User: How does a nanobody grip a site where greasy helix side chains lie among charged residues and exposed loop backbone? The target is an asparaginase from a Betaproteobacteria bacterium.

Target sequence: MTSHEPLVFISCGGTIEKIYLPSSGTLGFDHSRVEKWLTSARLAPPWRCETLMLIDSLEMTAAHREALAARIAELPERHIIVLHGTDTMTESAQTLMLRRKADQVIVFTGAMVPAGLENSDAFFNLGLATSGVQLLSPGVYIAMSGRIFAADQAQKNHAEGMFESTKPNGSK

Starting nanobody: QVQLQESGGGLVQAGGSLRLSCAASGNSISNYIIGWYRQAPGKEREFVAGILKKFTDYADSVKGRFTISRDNAKNTVYLQMNSLKPEDTAVYYCAAFQNGSAKNYWGQGTQVTVSS

This is the structural model for those sequences.
């Protein structure tokens, strides 16, 4: 008897999905490769993926975050992984904390290095998020830097290129 | 374990104001996500406003008219409703949930009726 709940991967872009574009000589987007990655990962639970947008998180507006919240509210799956750019990941995650359905487990992840590069953190983070989404209680989380954070307790340390816990109460 | 009780509903003319209160007991609400929801007759319950620490969010239909706030010393969350419209008529519920918990707590609701 299968008992595993299905997973849905929602792509919003970010460095995890960027590729080198020879025509411009820069990093950018052409299409999502998440389906190929997940097929290669040989996931036992049923899964699907959906590209909602392919955007740098610094370019995301309130309308983009609203679109993400609206789409997630429509999803039948409880176990949701969001691939997202790292710079404003916490903003989107906190929006979802207020807007998610009560039974949803939402794990945001991304990468500091594009998935196509040999030294990428992408597949490690994706694995962390995939495991976390199946084990965590309902809520919104960030799976980055070898840790899983509650969405309201994480920040990106830009100097170190890592996520870390926010300081408790009364921080200066 | 949190128990929630709404108050402050009633009948008000269009353009008027009401302030709803959600008083909590059993535990401190300082670390809970608190939301206001409403349900009009024959409709599904819909999100109105939410608060987590200092972060707030509102449904588009109430932005600029409603304000959510929290008083941790009184263990109470408020919804200030200004410029009320007949379409705001509904039963208003407060709810509490915590990131990382499967349990959700709901109040019994308070009726708000906005007459023309």
């Amino acid at each position: 008897m299968t008992s595993h709940e299905p997973l849905v991967f929602i792509s919003c872009g970010g460095t995890i999905e960027k590729i080198y574009l020879p025509s411009s000589g820069t990093l950018g987007f052409d299409h999502s490769r998440v389906e190929k990655w997940l097929t290669s990962a040989r996931l036992a639970p049923p899964w699907r993926c959906e590209t909602l947008m392919l955007i740098d998180s610094l370019e995301m507006t309130a309308a983009h975050r609203e679109a993400l919240a609206a789409r997630i509210a429509e999803l039948p799956e409880r176990h949701i992984i969001v691939l997202h750019g790292t710079d404003t990941m916490t903003e989107s995650a906190q929006t979802l904390m207020l807007r998610r359905k009560a039974d949803q487990v939402i794990v945001f992840t991304g990468a500091m290095v594009p998935a196509g590069l040999e030294n990428s953190d992408a597949f490690f983070n994706l694995g962390l998020a995939t495991s976390g989404v199946q084990l965590l209680s309902p809520g919104v989380y960030i799976a980055m830097s070898g840790r899983i954070f509650a969405a309201d307790q994480a920040q990106k340390n830009h100097a170190e290129g890592m996520f870390e816990s926010t300081k408790p109460n009364g921080s200066k | 374990q949190v128990q929630l009780q709404e108050s402050g509903g009633g009948l008000v003319q269009a353009g008027g104001s009401l302030r709803l209160s959600c008083a909590a007991s059993g535990n401190s609400i300082s670390n809970y996500i608190i939301g206001w929801y409403r349900q009009a007759p024959g409709k599904e319950r819909e999100f109105v406003a939410g608060i987590l620490k200092k972060f707030t969010d509102y449904a588009d239909s109430v932005k600029g008219r409603f304000t959510i706030s929290r008083d941790n010393a009184k263990n109470t969350v408020y919804l200030q409703m200004n410029s009320l419209k007949p379409e705001d008529t509904a039963v208003y519920y407060c709810a509490a949930f915590q990131n990382g918990s499967a349990k959700n707590y709901w109040g019994q609701g308070t009726q708000v009726t906005v007459s023309s």

Advisor: It has to cover the nonpolar surface while leaving polar groups with partners or access to water. All structures and binding outcomes here come from computer models, and none is measured. Numbering is sequential along each chain, not an antibody scheme. Each mutant is built on and compared with the best design so far, called the reference.

User: Binder S101, in CDR3, only grazes target S137 and P138. Does S to G at position 101 give better predicted affinity than the starting design has?

Advisor: No, predicted affinity is poorer. The mutant has no reliably modelled placement, so contacts cannot explain why. Glycine may make the loop too flexible.

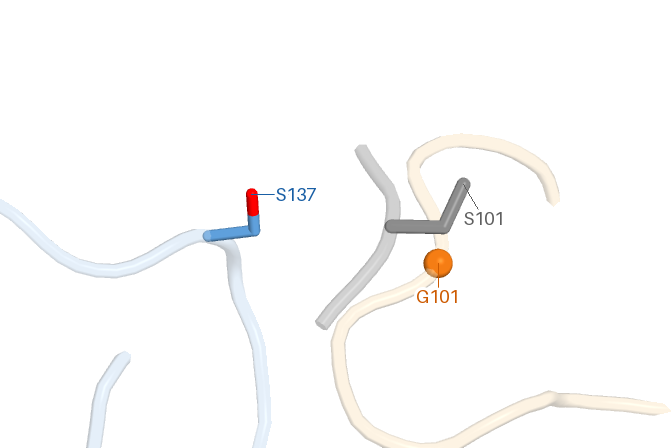
S to G at position 101 near target S137, with the old side chain gray, the new one orange and target residues blue. The close-ups each come from a single predicted structure, whose polar contacts are dashed; the text follows the consensus of the predictions, so the two can differ.

User: Binder I33, in CDR1, rests against target M97. How does I to F at position 33 stack up against the reference?

Advisor: It falls behind on predicted binding, and its position on the target is uncertain. The rigid ring may be too bulky here.

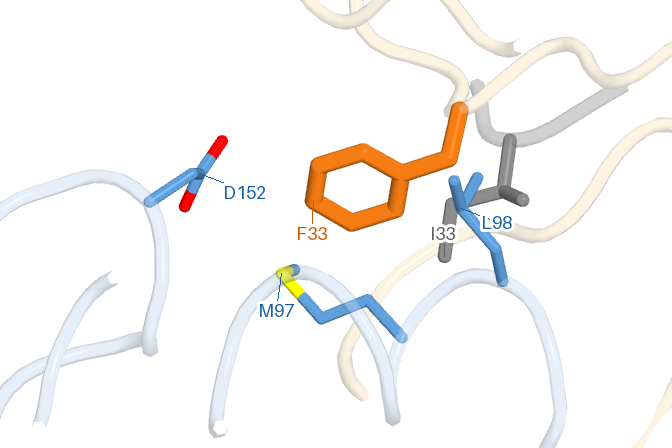
I to F at position 33, with target M97, L98 and D152.

User: Binder L52, in CDR2, touches target M97 and D152. Does L to V at position 52 bring about stronger modelled binding?

Advisor: Yes, much stronger binding is predicted, and this becomes the reference. V52 meets target L98 and D152. Binder F47 also reaches target L98, while binder K53 lies against target D152 and hydrogen bonds to its backbone. The shorter side chain probably lets its neighbours settle closer.

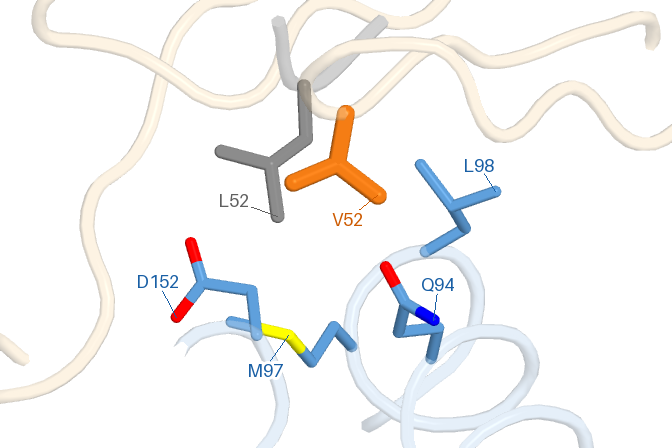
L to V at position 52, with target Q94, M97, L98 and D152.

User: Binder D57, in CDR2, forms a salt bridge with target R99. Does D to L at position 57 improve the expected affinity?

Advisor: Yes, expected affinity is better, and the mutation is kept. L57 nestles against T95 and L98 on the target helix. Covering that surface seems to outweigh losing the salt bridge, binder F55's contacts with the same two residues, and a hydrogen bond from binder Y58's backbone to target R99.

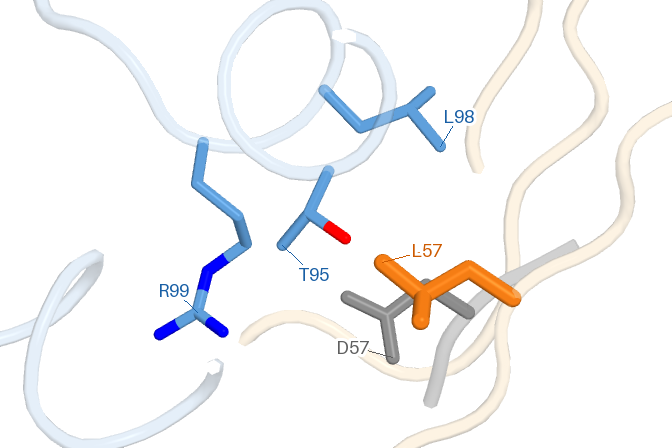
D to L at position 57, with target T95, L98 and R99.

User: The backbone of binder S101 now hydrogen bonds to target R100 and to the backbone of target P138. How does S to P at position 101 compare?

Advisor: It is far behind on computed binding. P101 loses both bonds and merely brushes target S137. Binder F97 gains contact with target L98, but CDR2 loses packing against target Q94 and D152. Proline has no amide hydrogen and restricts the backbone, which likely spoils the loop's fit.

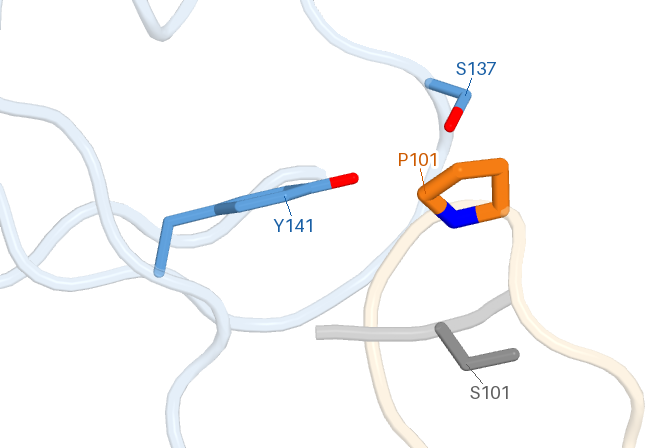
S to P at position 101, with target S137 and Y141 and the old binder overlaid on the new pose.

User: Binder G50, in CDR2, only just reaches target L98. Does G to N at position 50 strengthen predicted binding?

Advisor: No, predicted binding weakens greatly, and no dependable bound arrangement emerges. Glycine may be leaving room that the target helix needs.

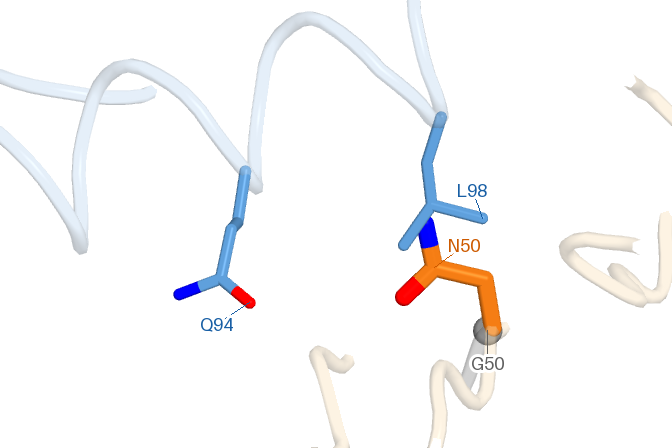
G to N at position 50, overlaid on the reference pose, with target Q94 and L98.

User: Binder F97, in CDR3, has no consistent target contact. Does F to H at position 97 give better computed affinity?

Advisor: Yes, computed affinity improves, making this the reference. H97 hydrogen bonds to the backbone of target M97, which a phenyl ring cannot do, and that plausibly explains the gain. Binder K53 adds a salt bridge to target D152 and binder F55 regains target T95 and L98, though binder Y37 loses its bond to target L98's backbone.

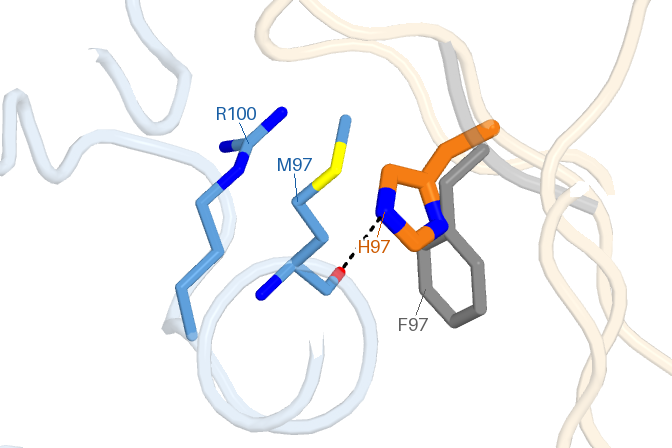
F to H at position 97, with target M97 and R100.

User: Binder S101 still makes its backbone bonds to target R100 and P138. With binder H97 in place, where does S to P at position 101 stand?

Advisor: Far behind the reference on predicted binding. P101 holds no lasting contact and the nanobody shifts, gaining a few contacts elsewhere while binder V52 and K53 lose their packing against target D152. Proline again seems incompatible with this loop's hydrogen bonding.

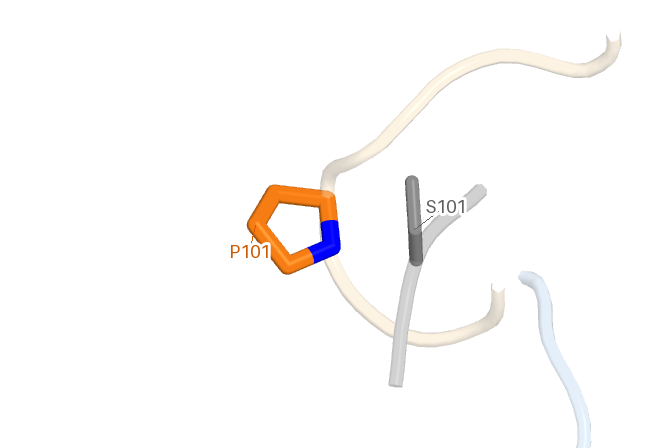
S to P at position 101, with the old binder overlaid on the new pose and no target residue near enough to draw.

User: Binder K53, in CDR2, lies against target D152, forming a salt bridge and a hydrogen bond to its backbone. Does K to L at position 53 make modelled binding stronger?

Advisor: No, modelled binding is much weaker. L53 still touches target D152 but makes neither polar interaction. Binder F55 loses target T95 and L98, and binder L57 loses target R99. A greasy side chain may shield the aspartate from water while offering it nothing in return.

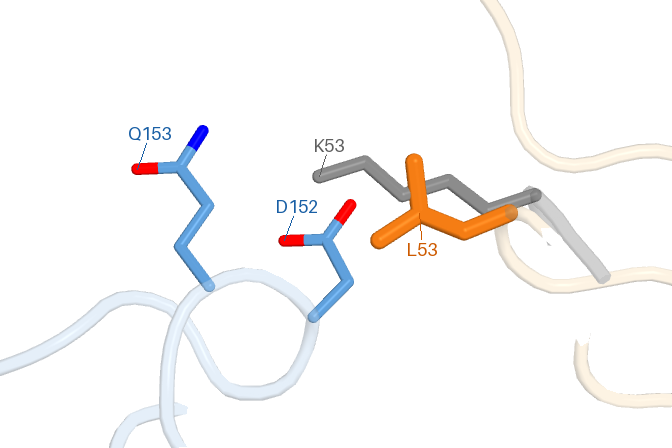
K to L at position 53, with target D152 and Q153.

User: Binder L57 covers target T95, L98 and R99. Does L to G at position 57 raise predicted affinity?

Advisor: No, predicted affinity is poorer. G57 only skims target L98, suggesting that leucine's coverage of the helix matters.

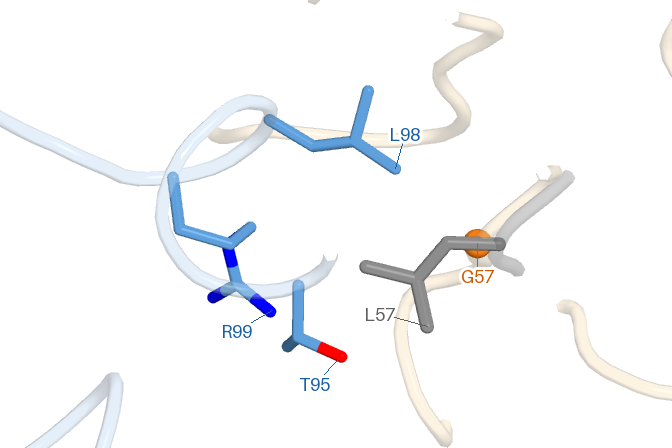
L to G at position 57, with target T95, L98 and R99.

User: Starting from those same leucine contacts, how does L to W at position 57 measure up?

Advisor: It trails far behind on expected binding, with no trustworthy placement on the target. Tryptophan is probably too large. Taken with aspartate and glycine, this points to a medium-sized nonpolar side chain.

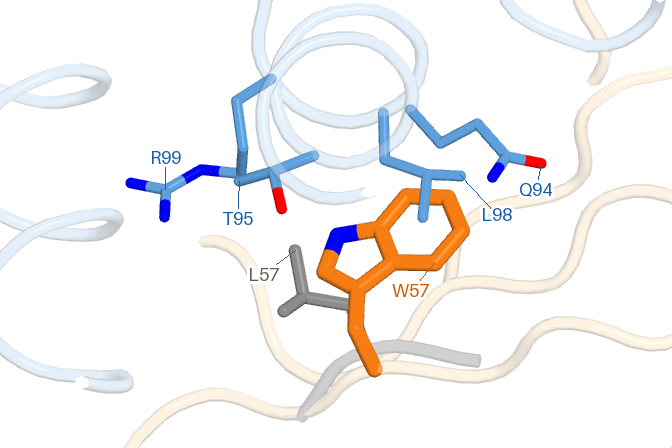
L to W at position 57, overlaid on the reference pose, with target Q94, T95, L98 and R99.

User: Binder K53 retains its salt bridge, hydrogen bond and packing with target D152. Does K to G at position 53 bring stronger computed binding?

Advisor: No, computed binding roughly matches the reference, which stays. G53 has no steady contact, and binder V52 loses target Q94. Lysine's interactions therefore seem to add little overall, perhaps because water competes for them. The leucine mutant's penalty more likely comes from adding leucine than from removing lysine.

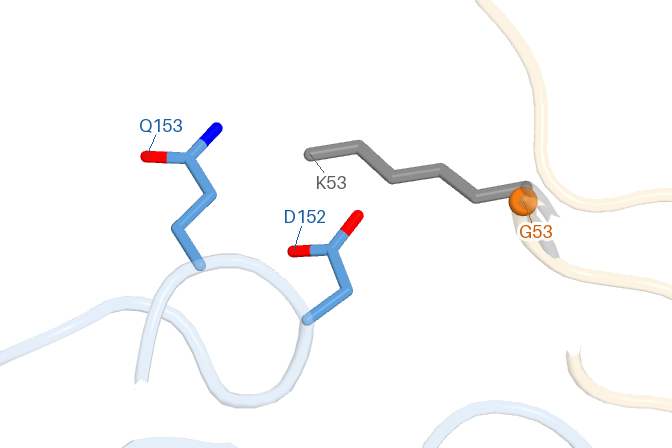
K to G at position 53, with target D152 and Q153.

User: Binder G50 has only its glancing contact with target L98. Does G to R at position 50 give better modelled affinity?

Advisor: No, modelled affinity is far poorer. R50 presses against target L98 and hydrogen bonds to its backbone, but the nanobody moves. Binder I33, F47 and V52 lose target L98, R99 and D152, respectively. Making room for arginine apparently costs more than its contacts return.

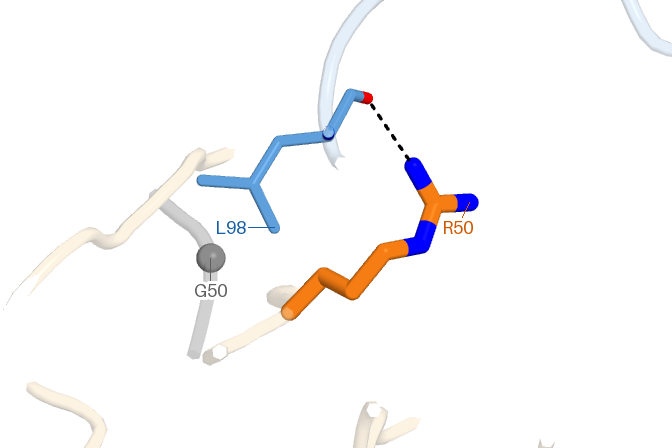
G to R at position 50, with target L98.

User: Binder N104, in CDR3, lightly touches target A102. How does N to Y at position 104 stack up?

Advisor: It comes out ahead on predicted binding and becomes the reference. Y104 lies against target A102 and hydrogen bonds to the backbone of target R100. Tyrosine's longer reach probably suits this loop, offering both a ring for packing and a polar tip.

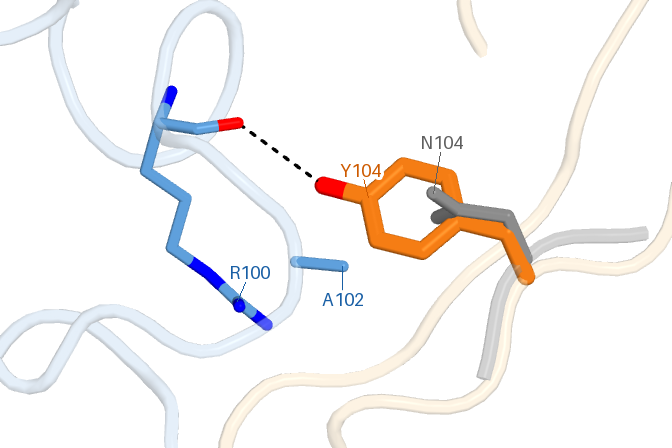
N to Y at position 104, with target R100 and A102.

User: Binder I33 now contacts both target M97 and L98. Does I to F at position 33 strengthen expected binding in this setting?

Advisor: No, expected binding drops sharply. F33 keeps target M97 but trades target L98 for D152, which binder V52 no longer touches. The ring may be crowding its neighbour.

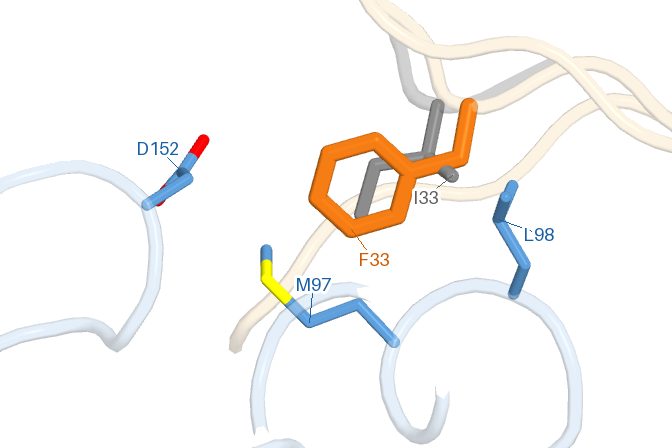
I to F at position 33, with target M97, L98 and D152.

User: Binder G50 still just grazes target L98. Does G to N at position 50 improve this reference's predicted affinity?

Advisor: No, predicted affinity is far poorer. Once more there is no reliable arrangement to inspect, so lack of space remains an inference.

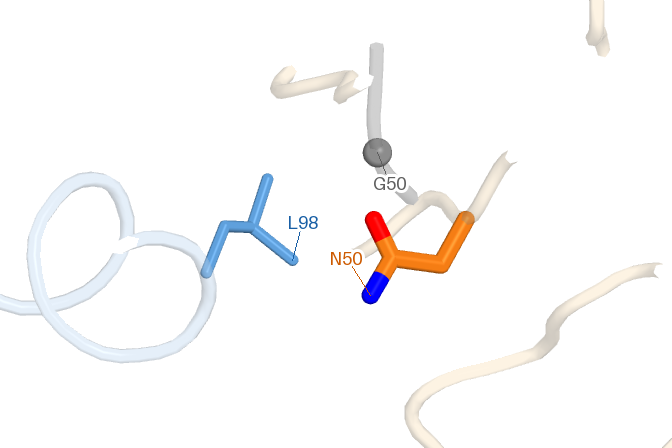
G to N at position 50, with target L98.

User: Binder F55, in CDR2, spans target Q94, T95 and L98. How does F to L at position 55 compare?

Advisor: It is far behind on modelled binding. L55 keeps target Q94 and L98 but misses T95. Binder F47 loses target L98, and binder V52 and K53 lose packing against target D152. Contacts appear around target E66, including a salt bridge from binder K63 and a like-charge approach by binder D60. The broad, flat ring may be what keeps CDR2 seated.

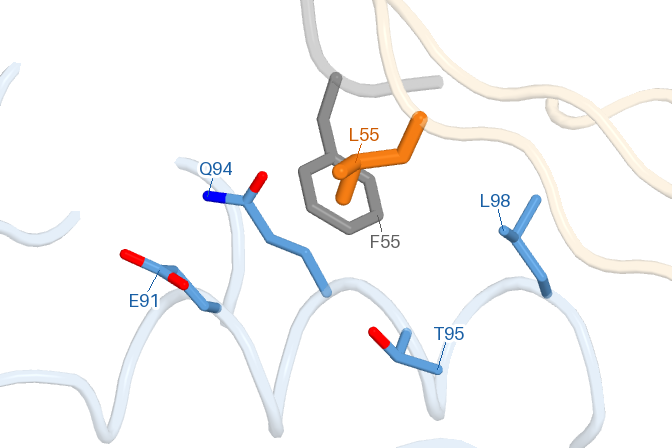
F to L at position 55, with target E91, Q94, T95 and L98.

User: With binder Y104 present and binder G50 skimming target L98, does G to R at position 50 bring stronger computed binding?

Advisor: No, computed binding weakens greatly. R50 again touches target L98 and bonds to its backbone as the nanobody shifts. Despite some new contacts, binder I33 and F47 both lose target L98, and F47 also loses target R99. As with asparagine, crowding is the likely cause.

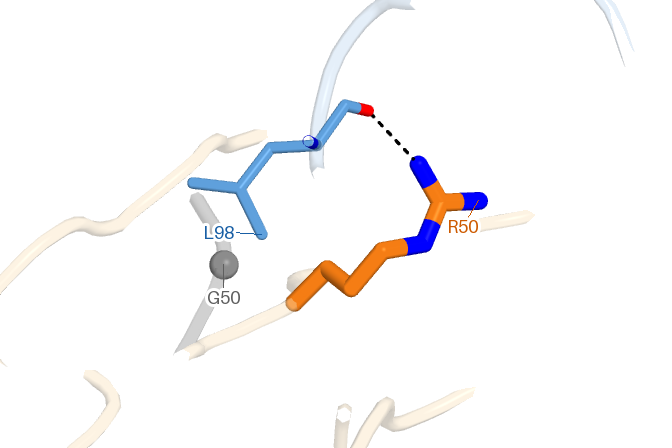
G to R at position 50, with target L98.

User: Which design is best overall?

Advisor: The one combining L to V at position 52, D to L at position 57, F to H at position 97 and N to Y at position 104. It is predicted to bind far better than the start, and its interface is modelled with confidence.

Final sequence: QVQLQESGGGLVQAGGSLRLSCAASGNSISNYIIGWYRQAPGKEREFVAGIVKKFTLYADSVKGRFTISRDNAKNTVYLQMNSLKPEDTAVYYCAAHQNGSAKYYWGQGTQVTVSS

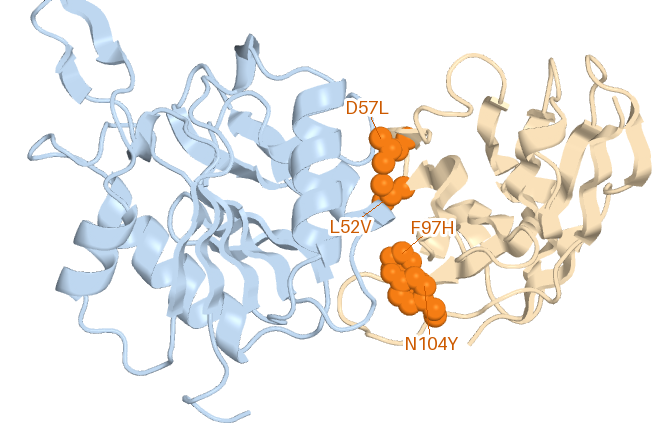
The final complex, with the target pale blue, the binder pale orange and side chains that differ from the start as orange spheres.

User: What does this target want from a binder?

Advisor: The predictions favor a closely fitted nonpolar surface over the target helix from Q94 to R99, centred on L98. Binder I33, F47, V52, F55 and L57 supply it, and size matters: isoleucine over phenylalanine at 33, compact valine at 52, an aromatic ring at 55 and a medium aliphatic chain at 57.

They also favor hydrogen bonds from CDR3 to exposed target backbone. Binder H97, N99 and Y104 offer polar side chains to target M97, V140 and R100, respectively, while the backbone of binder G100 and S101 pairs with that of target P138. Salt bridges appear less important, since the one from binder position 57 can be traded for packing and the one from 53 can be dropped.

On the binder, the predictions argue against proline or glycine at 101, leucine at 53 or 55, and glycine or tryptophan at 57. They favor keeping glycine at 50, where leaving space seems more valuable than adding a contact.